# Designing a nanobody against a SAV-6107-like HEPN domain

The target is the SAV-6107-like HEPN domain-containing protein from Parenemella sanctibonifatiensis.

Target sequence: MMANSDPEARHRIDGLLWEADQVRSVAQRHLRAYAAAVAVGDLVLTARLPGHRPGAIPLSRIWRVLCRVAPEYAEWGLFFDSLTGRHREVLDGAQPSSREADDLLRDATSFRDRVVARLHHPAYRGRQLSEQRRRLASLGW

Starting nanobody, numbered sequentially along the chain: QVQLQESGGGLVQPGGSLRLSCAASGSPVSDYIMGWYRQPPGKQREWVATIFTDGETIYADSVKGRFAISRDNAKNTVYLQMNDLKPEDTAVYYCNALRNRSNSWGQGTQVTVSS

In silico complex, binder last:
Amino acid sequence: MMANSDPEARHRIDGLLWEADQVRSVAQRHLRAYAAAVAVGDLVLTARLPGHRPGAIPLSRIWRVLCRVAPEYAEWGLFFDSLTGRHREVLDGAQPSSREADDLLRDATSFRDRVVARLHHPAYRGRQLSEQRRRLASLGW
Amino acid sequence: QVQLQESGGGLVQPGGSLRLSCAASGSPVSDYIMGWYRQPPGKQREWVATIFTDGETIYADSVKGRFAISRDNAKNTVYLQMNDLKPEDTAVYYCNALRNRSNSWGQGTQVTVSS
Repeated sequence: MMANSDPEARHRIDGLLWEADQVRSVAQRHLRAYAAAVAVGDLVLTARLPGHRPGAIPLSRIWRVLCRVAPEYAEWGLFFDSLTGRHREVLDGAQPSSREADDLLRDATSFRDRVVARLHHPAYRGRQLSEQRRRLASLGW
Repeated sequence: QVQLQESGGGLVQPGGSLRLSCAASGSPVSDYIMGWYRQPPGKQREWVATIFTDGETIYADSVKGRFAISRDNAKNTVYLQMNDLKPEDTAVYYCNALRNRSNSWGQGTQVTVSS
């Protein structure tokens, strides 16, 4: 039942993004923003891969799988894949700057918005594609 | 910061082949997620192919089976072999190097497939 799983996944994603915005630790903001992006990726994979469960694909593979099964998100997938090593560094104690963490939170939020709009309302596809291009352009794409 | 220069574009007949090269300087290509993108006339830029740091490759559906991305670390160069070219493949092709938050782009090379 896709509609029932979507509200639960949406609430989890929104909660992660809200927590990332609220924490005072810059490292925790970065970690939670990345986790939110992964949860958004899992939402896409649930729609495209029968039997997929959140967390079933390890972080080392999730973005490449996303690119393969949902090529319309390939630039987002490649962007977050490029951050998997940085995420591990922060887990191991590296200290990101506030700008780095805030930018990742914004990027994860934009990815959530793009995915949610596309899954629920085809009439917004053109507008969301324009917004996706603006967000990707700000990332150097 | 890595610098990228594409070459190998040109005019080719449908069914023909071209090999694009992306020569890099300043850093080893093996440190980056390397990719090819293209911008068809009047359209938005689109992803074509990627080679990851571990050598894994992925392709857009429109080019699977016809295009092959490869990397030569000794020459610090990434290639895009394009076979069975179609008029729809007409575009400016861009090389991209991605690491962490850093994107670097080449200036592009024109590929024109004309019947």

All structures and binding effects here are computed predictions rather than experimental measurements.

## Step 1: L98→I

The binder's L98, in CDR3, rests against the target's L78, S82 and W141. Were the binder to take on L98→I, the predicted result would be an improvement in binding, so this variant becomes the working design.

I98 keeps only the L78 contact. The binder's Y37 and R45 let go of target W141, while its W47 reaches target P71 and its F52 reaches target D81. Isoleucine branches closer to the backbone than leucine, which may let the nanobody settle slightly differently.

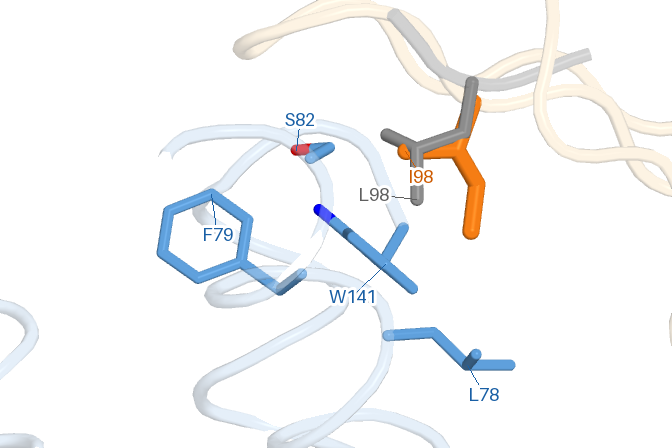
L98→I beside target L78, F79, S82 and W141, with the old side chain gray, the new one orange and target residues blue. Dashes in these pictures mark polar contacts in a single prediction; only those that persist from model to model count as bonds in the text.

## Step 2: E56→S

In CDR2, the binder's E56 forms salt bridges with the target's R61 and R64. For the E56→S variant, the predicted affinity declines, and the working design keeps E56.

Serine hydrogen-bonds to R64 but misses R61, and the binder's F52 loses target D81. A short, neutral side chain is probably a poor substitute for a carboxylate next to these arginines.

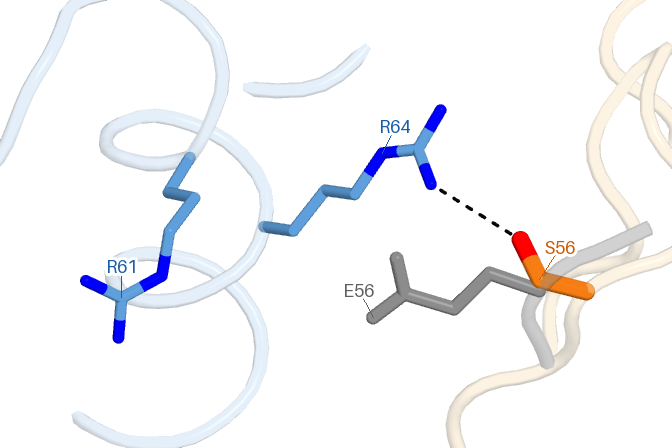
E56→S with target R61 and R64.

## Step 3: E56→N, R101→I and N103→S

The binder's E56 pairs with target R61 and R64. In CDR3, its R101 lies against target F79 and D103 and forms a salt bridge with D107, while its N103 grazes target W141. Following E56→N, R101→I and N103→S, predicted binding is sharply reduced, and the variant is dropped.

The model cannot place it reliably. Removing charged partners in both loops is a plausible cause, though no change can be blamed individually.

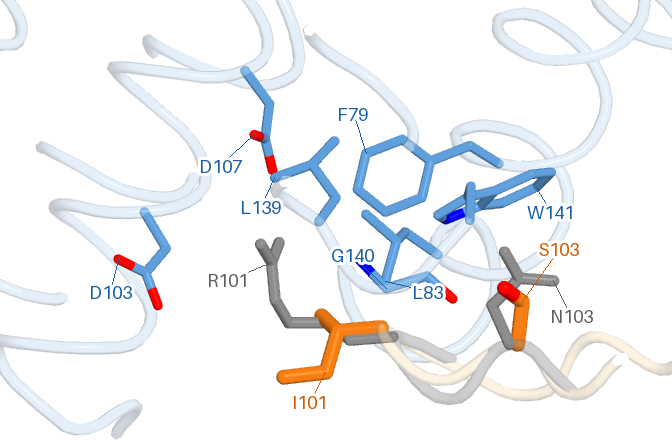
R101→I and N103→S laid onto the earlier design's pose, near target F79, L83, D103, D107 and W141.

## Step 4: E56→S, I98→F and N100→I

Besides the binder's E56, with its salt bridges to target R61 and R64, this step alters I98, which touches target L78, and N100, whose backbone hydrogen-bonds to target S82. According to the structural model, the combination greatly decreases binding, so it is set aside.

No dependable binding arrangement emerges. E56→S alone costs less, which suggests that the bulkier hydrophobic residues in CDR3, one or both, add to the damage.

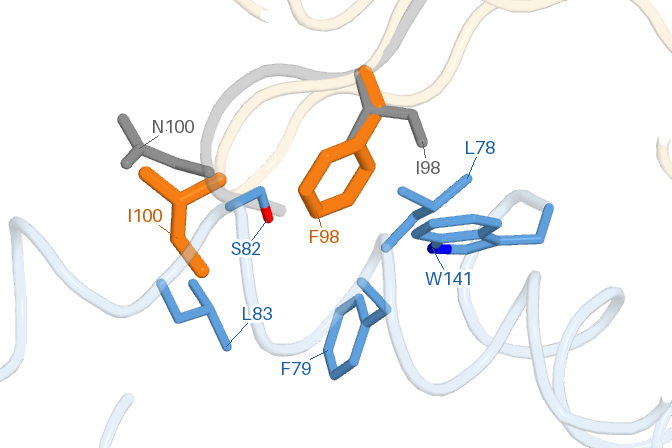
N100→I and I98→F laid onto the earlier design's pose, near target L78, F79, S82, L83 and W141.

## Step 5: I33→L, F52→L and N103→D

The binder's I33, in CDR1, touches target D81 and S82. Its F52, in CDR2, covers target R64, L78 and D81, and its N103 brushes target W141. Were the binder to take on all three changes, the expected result would be a large loss of binding. The working design stands.

The variant's position on the target is uncertain. Reshaping I33 and F52 together may disturb their shared surface around target D81, but the new charge could also matter.

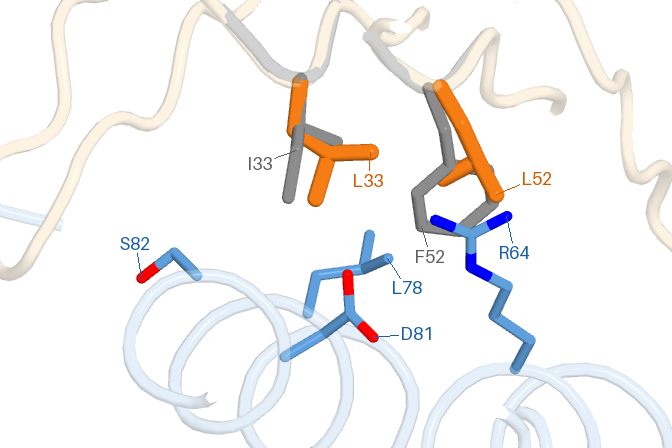
F52→L and I33→L laid onto the earlier design's pose, near target R64, L78, D81 and S82.

## Step 6: I58→Y

The binder's I58, in CDR2, sits against the target's C67 and R68. For the I58→Y variant, the predicted affinity declines steeply, and isoleucine stays.

The model finds no convincing placement for the nanobody. With only one change involved, the likely explanation is that tyrosine's long, rigid side chain does not fit against this helix.

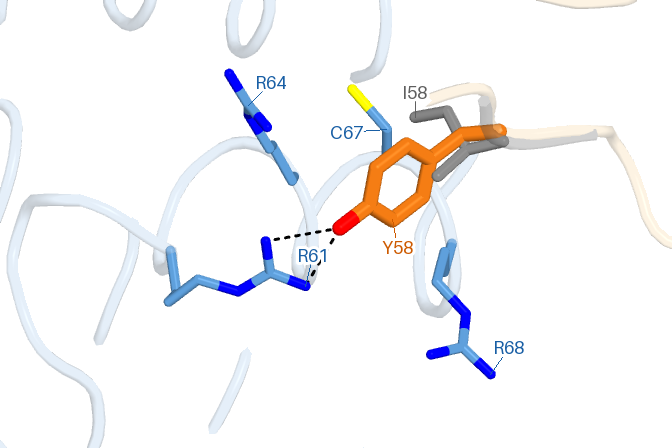
I58→Y with target R61, R64, C67 and R68.

## Step 7: T50→S, N100→V and N103→D

The binder's T50, in CDR2, contacts target L78. Its N100 makes a backbone hydrogen bond to target S82, and its N103 only skims target W141. Following these changes, computed binding is greatly reduced, and none is kept.

S50 scarcely reaches L78, V100 meets target L83 but loses the bond to S82, and D103 on the binder has no steady partner. Losing threonine's methyl group and putting a branched residue at position 100 may both contribute.

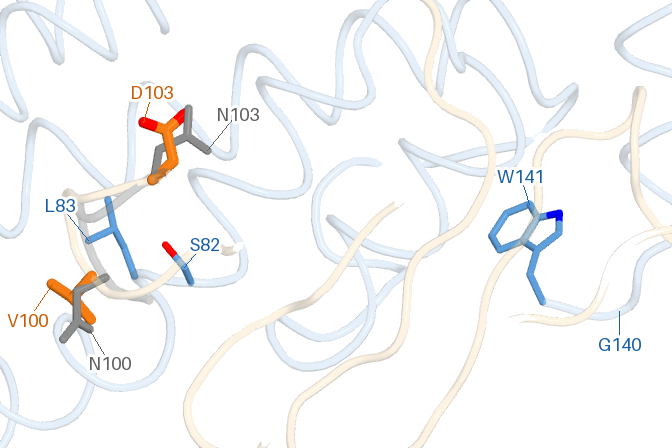
N100→V and N103→D with target S82, L83, G140 and W141.

## Step 8: I33→H, N100→G and S102→D

The binder's I33 lies against target D81 and S82, its N100 bonds to S82 through the backbone, and its S102, in CDR3, has no lasting target contact. According to the structural model, this combination increases binding. All three changes enter the working design.

H33 keeps the old contacts and adds a hydrogen bond to D81. G100 retains the backbone bond, and D102 still has no steady partner. The binder's I98 shifts from target L78 to F79, and its R101 gains a salt bridge with target D103. Glycine's flexibility may help CDR3 settle, but this step cannot apportion the credit.

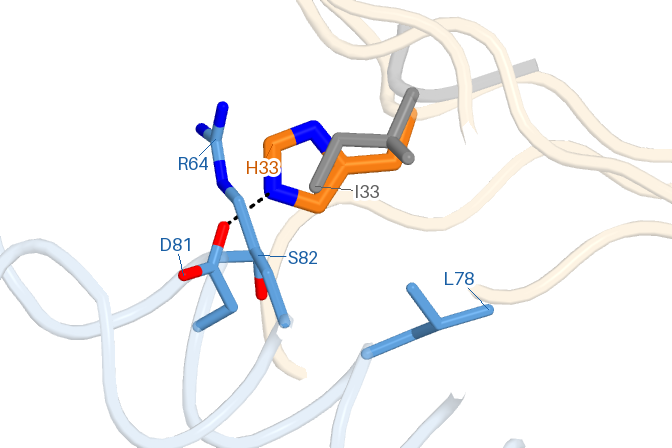
I33→H with target R64, L78, D81 and S82.

## Step 9: H33→M

The binder's H33 hydrogen-bonds to target D81 and rests against D81 and S82. Were the binder to take on H33→M, the predicted result would be a loss of binding, so histidine stays.

Methionine touches target L78, D81 and S82 without the hydrogen bond. CDR3 also suffers: I98 loses target F79, G100 its bond to target S82, and R101 its salt bridge with target D103. The longer side chain may be nudging that loop out of place.

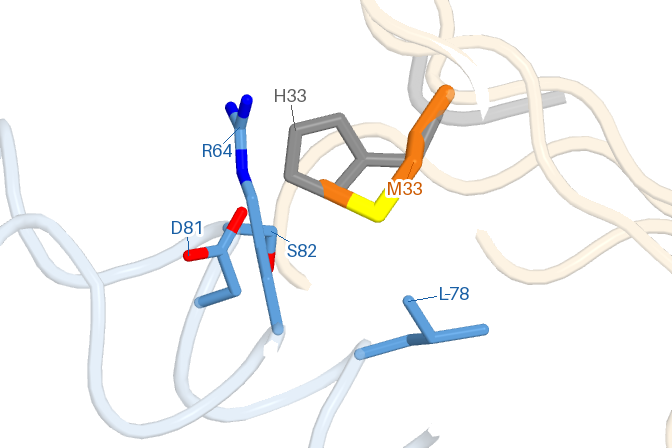
H33→M with target R64, L78, D81 and S82.

## Step 10: E56→Y

The binder's E56 still forms salt bridges with target R61 and R64. For the E56→Y variant, the modelled affinity declines, and the change is not adopted.

Tyrosine leans on R64 but offers no negative charge. The binder's D61 gains a hydrogen bond to target S138, while its R101 comes close to the like-charged target R106 and its I98 loses target F79. As with serine, the missing salt bridges are the likely cost.

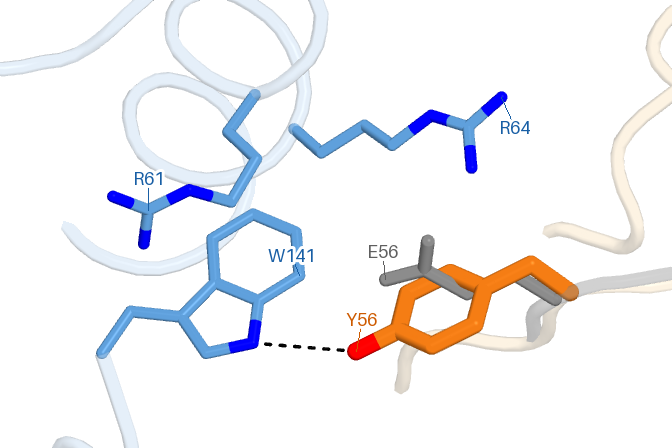
E56→Y with target R61, R64 and W141.

## Step 11: F52→W

The ring of the binder's F52 spans target R64, L78 and D81. Following F52→W, predicted binding is strongly reduced, and the working design keeps phenylalanine.

Tryptophan touches the same residues. The binder's H33 and I98 gain target L78 and its N103 hydrogen-bonds to target E75, but its Y37 loses E75 and its I58 loses target C67. The larger ring may shift the whole binding face, though these contacts do not fully explain so large a drop.

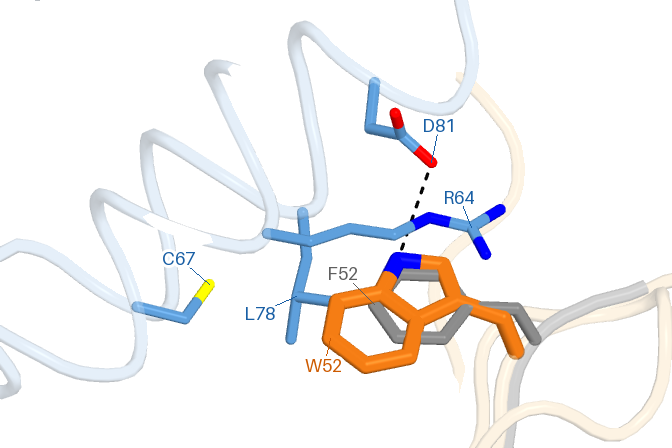
F52→W with target R64, C67, L78 and D81.

## Step 12: H33→I

This change restores the starting residue in place of the binder's H33, which touches target D81 and S82 and hydrogen-bonds to D81. According to the structural model, H33→I leaves binding essentially unaffected. The working design retains H33.

Isoleucine keeps both neighbors without the hydrogen bond, and the binder's I98 loses target F79. That bond therefore seems dispensable, and the gain in step 8 more likely comes from N100→G, S102→D or both.

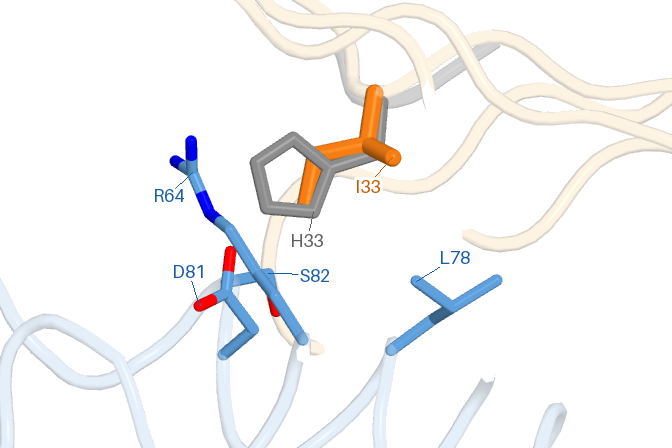
H33→I with target R64, L78, D81 and S82.

## Step 13: T50→L, D54→A and G100→N

The binder's T50 touches target L78, its D54 in CDR2 forms a salt bridge with target R64, and its G100 backbone bonds to target S82. Were the binder to take on these changes, the predicted result would be a severe loss of binding, so they are discarded.

No reliable complex is obtained. Earlier designs accommodate N100, so crowding by leucine or the removal of D54's charge is the more likely main cause.

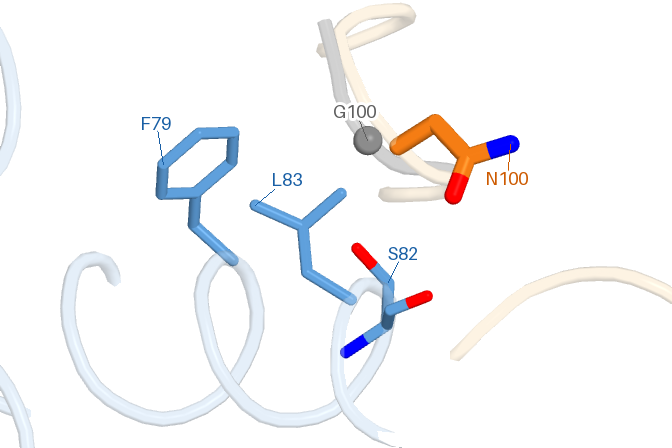
G100→N with target F79, S82 and L83.

## Step 14: F52→Y

This change adds a hydroxyl to the binder's F52, which lies across target R64, L78 and D81. For the F52→Y variant, the predicted affinity declines, and F52 remains.

Tyrosine keeps those contacts, and the binder's H33 gains target L78. Its K64 moves away from the like-charged target R68, but its W47 loses target C67 and its I98 loses target F79. Together with the tryptophan result, this suggests little room for anything larger than phenylalanine.

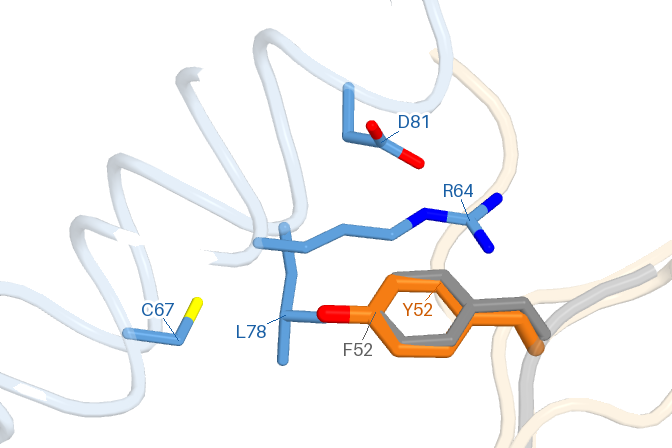
F52→Y with target R64, C67, L78 and D81.

## Step 15: I98→L

The binder's I98, now resting on target F79, returns to leucine. Following I98→L, predicted binding is practically unaltered, and I98 stays in the working design.

Leucine touches target L78 instead, and the binder's W105 loses target E75. Isoleucine's advantage in step 1 apparently depends on its surroundings, since with the step 8 changes in place either residue serves.

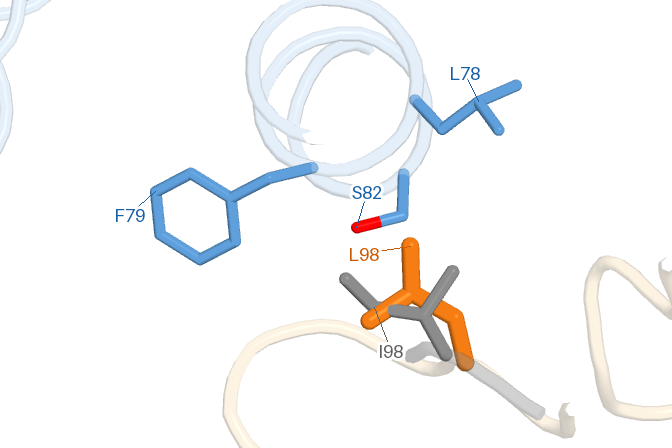
I98→L with target L78, F79 and S82.

## Step 16: F52→L, I58→V and R99→F

The binder's F52 covers target R64, L78 and D81, its I58 meets target C67 and R68, and its R99, in CDR3, just grazes target S82. According to the structural model, these changes leave binding about the same. They are not carried forward.

L52 keeps only R64, and V58 makes just a glancing contact with that arginine. F99 settles against S82, and the binder's H33 gains target L78. These gains may offset the thinner CDR2 contacts, but the individual effects are unresolved.

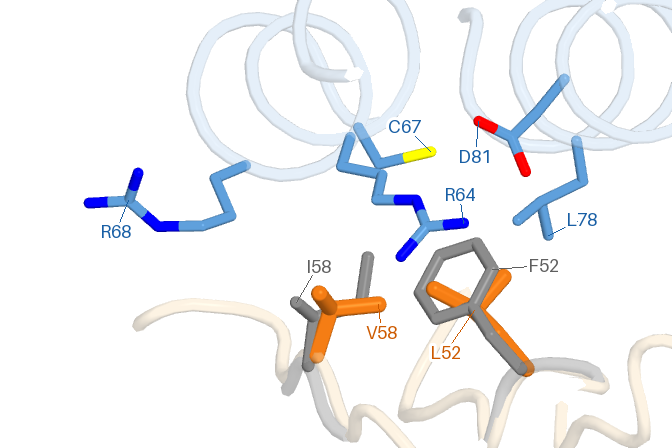
F52→L and I58→V with target R64, C67, R68, L78 and D81.

## Step 17: F52→S, R99→Y and R101→N

The binder's F52 contacts target R64, L78 and D81, its R99 brushes target S82, and its R101 forms salt bridges with target D103 and D107. Were the binder to take on this set, the computed result would be a major loss of binding. The working design is unchanged.

The model cannot settle on a placement. Giving up both the hydrophobic side chain at 52 and the positive charge at 101 plausibly removes too much.

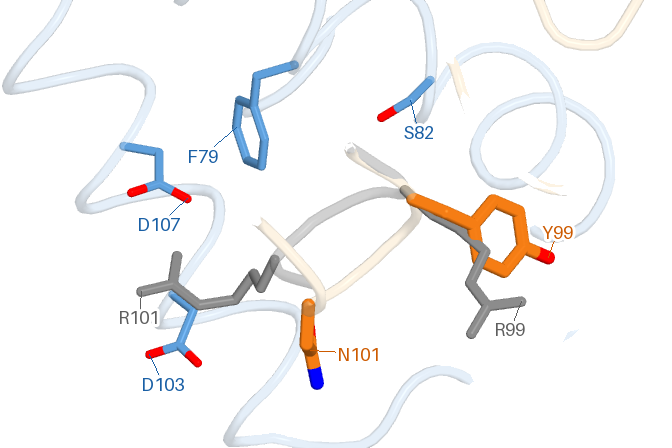
R101→N and R99→Y laid onto the earlier design's pose, near target F79, S82, D103 and D107.

## Step 18: T50→Y, F52→E and R101→Y

The binder's T50 and F52 share target L78, F52 also touches target R64 and D81, and the binder's R101 pairs with target D103 and D107. For this variant, the predicted affinity falls sharply, and it is dropped.

Its binding geometry is again uncertain. Tyrosine may crowd position 50, glutamate would put a negative charge near D81, and Y101 cannot form salt bridges. Any of these could contribute.

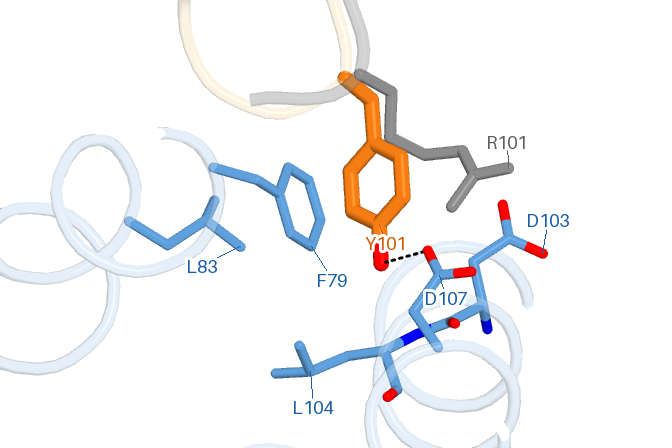
R101→Y with target F79, L83, D103, L104 and D107.

## The final design

The best design is the one from step 8, carrying I33→H, L98→I, N100→G and S102→D. It is predicted to bind far better than the starting nanobody, and its interface is modelled with confidence.

Final sequence: QVQLQESGGGLVQPGGSLRLSCAASGSPVSDYHMGWYRQPPGKQREWVATIFTDGETIYADSVKGRFAISRDNAKNTVYLQMNDLKPEDTAVYYCNAIRGRDNSWGQGTQVTVSS

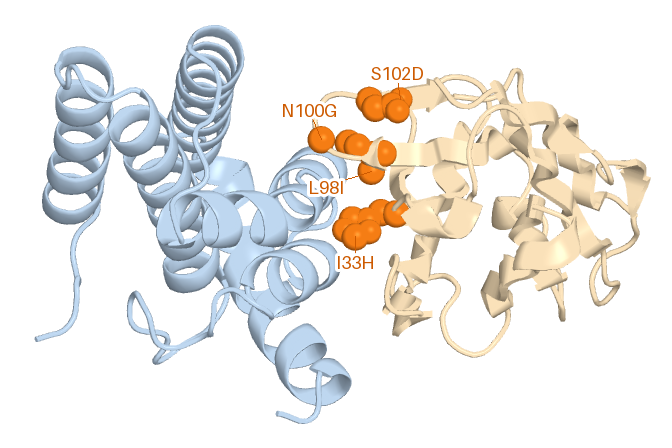
The final complex, with the target pale blue, the binder pale orange and side chains that differ from the start as orange spheres.

## What this target wants

The predictions favor complementary charges on either side of a closely fitting center. The binder's D54 and E56 meet target R64, with E56 also reaching R61, and neutral replacements at 56 weaken predicted binding. The binder's R101 meets target D103 and D107. The evidence for D54 and R101 is less direct, because they are only replaced alongside other residues.

In the center, the predictions favor the binder's T50 and F52 against target L78, and its I58 against target C67 and R68. Binder position 33 accepts histidine or isoleucine, and 98 accepts isoleucine or leucine. Glycine at 100, bonded through its backbone to target S82, is favored in company with D102. The binder's framework completes the interface, with Y37, R45 and W105 around target E75, and W47 against target C67, R68, P71 and A74.

The changes to avoid, by these predictions, are removing those charges and adding bulk or length: tyrosine or tryptophan at binder position 52, tyrosine at 58 and methionine at 33.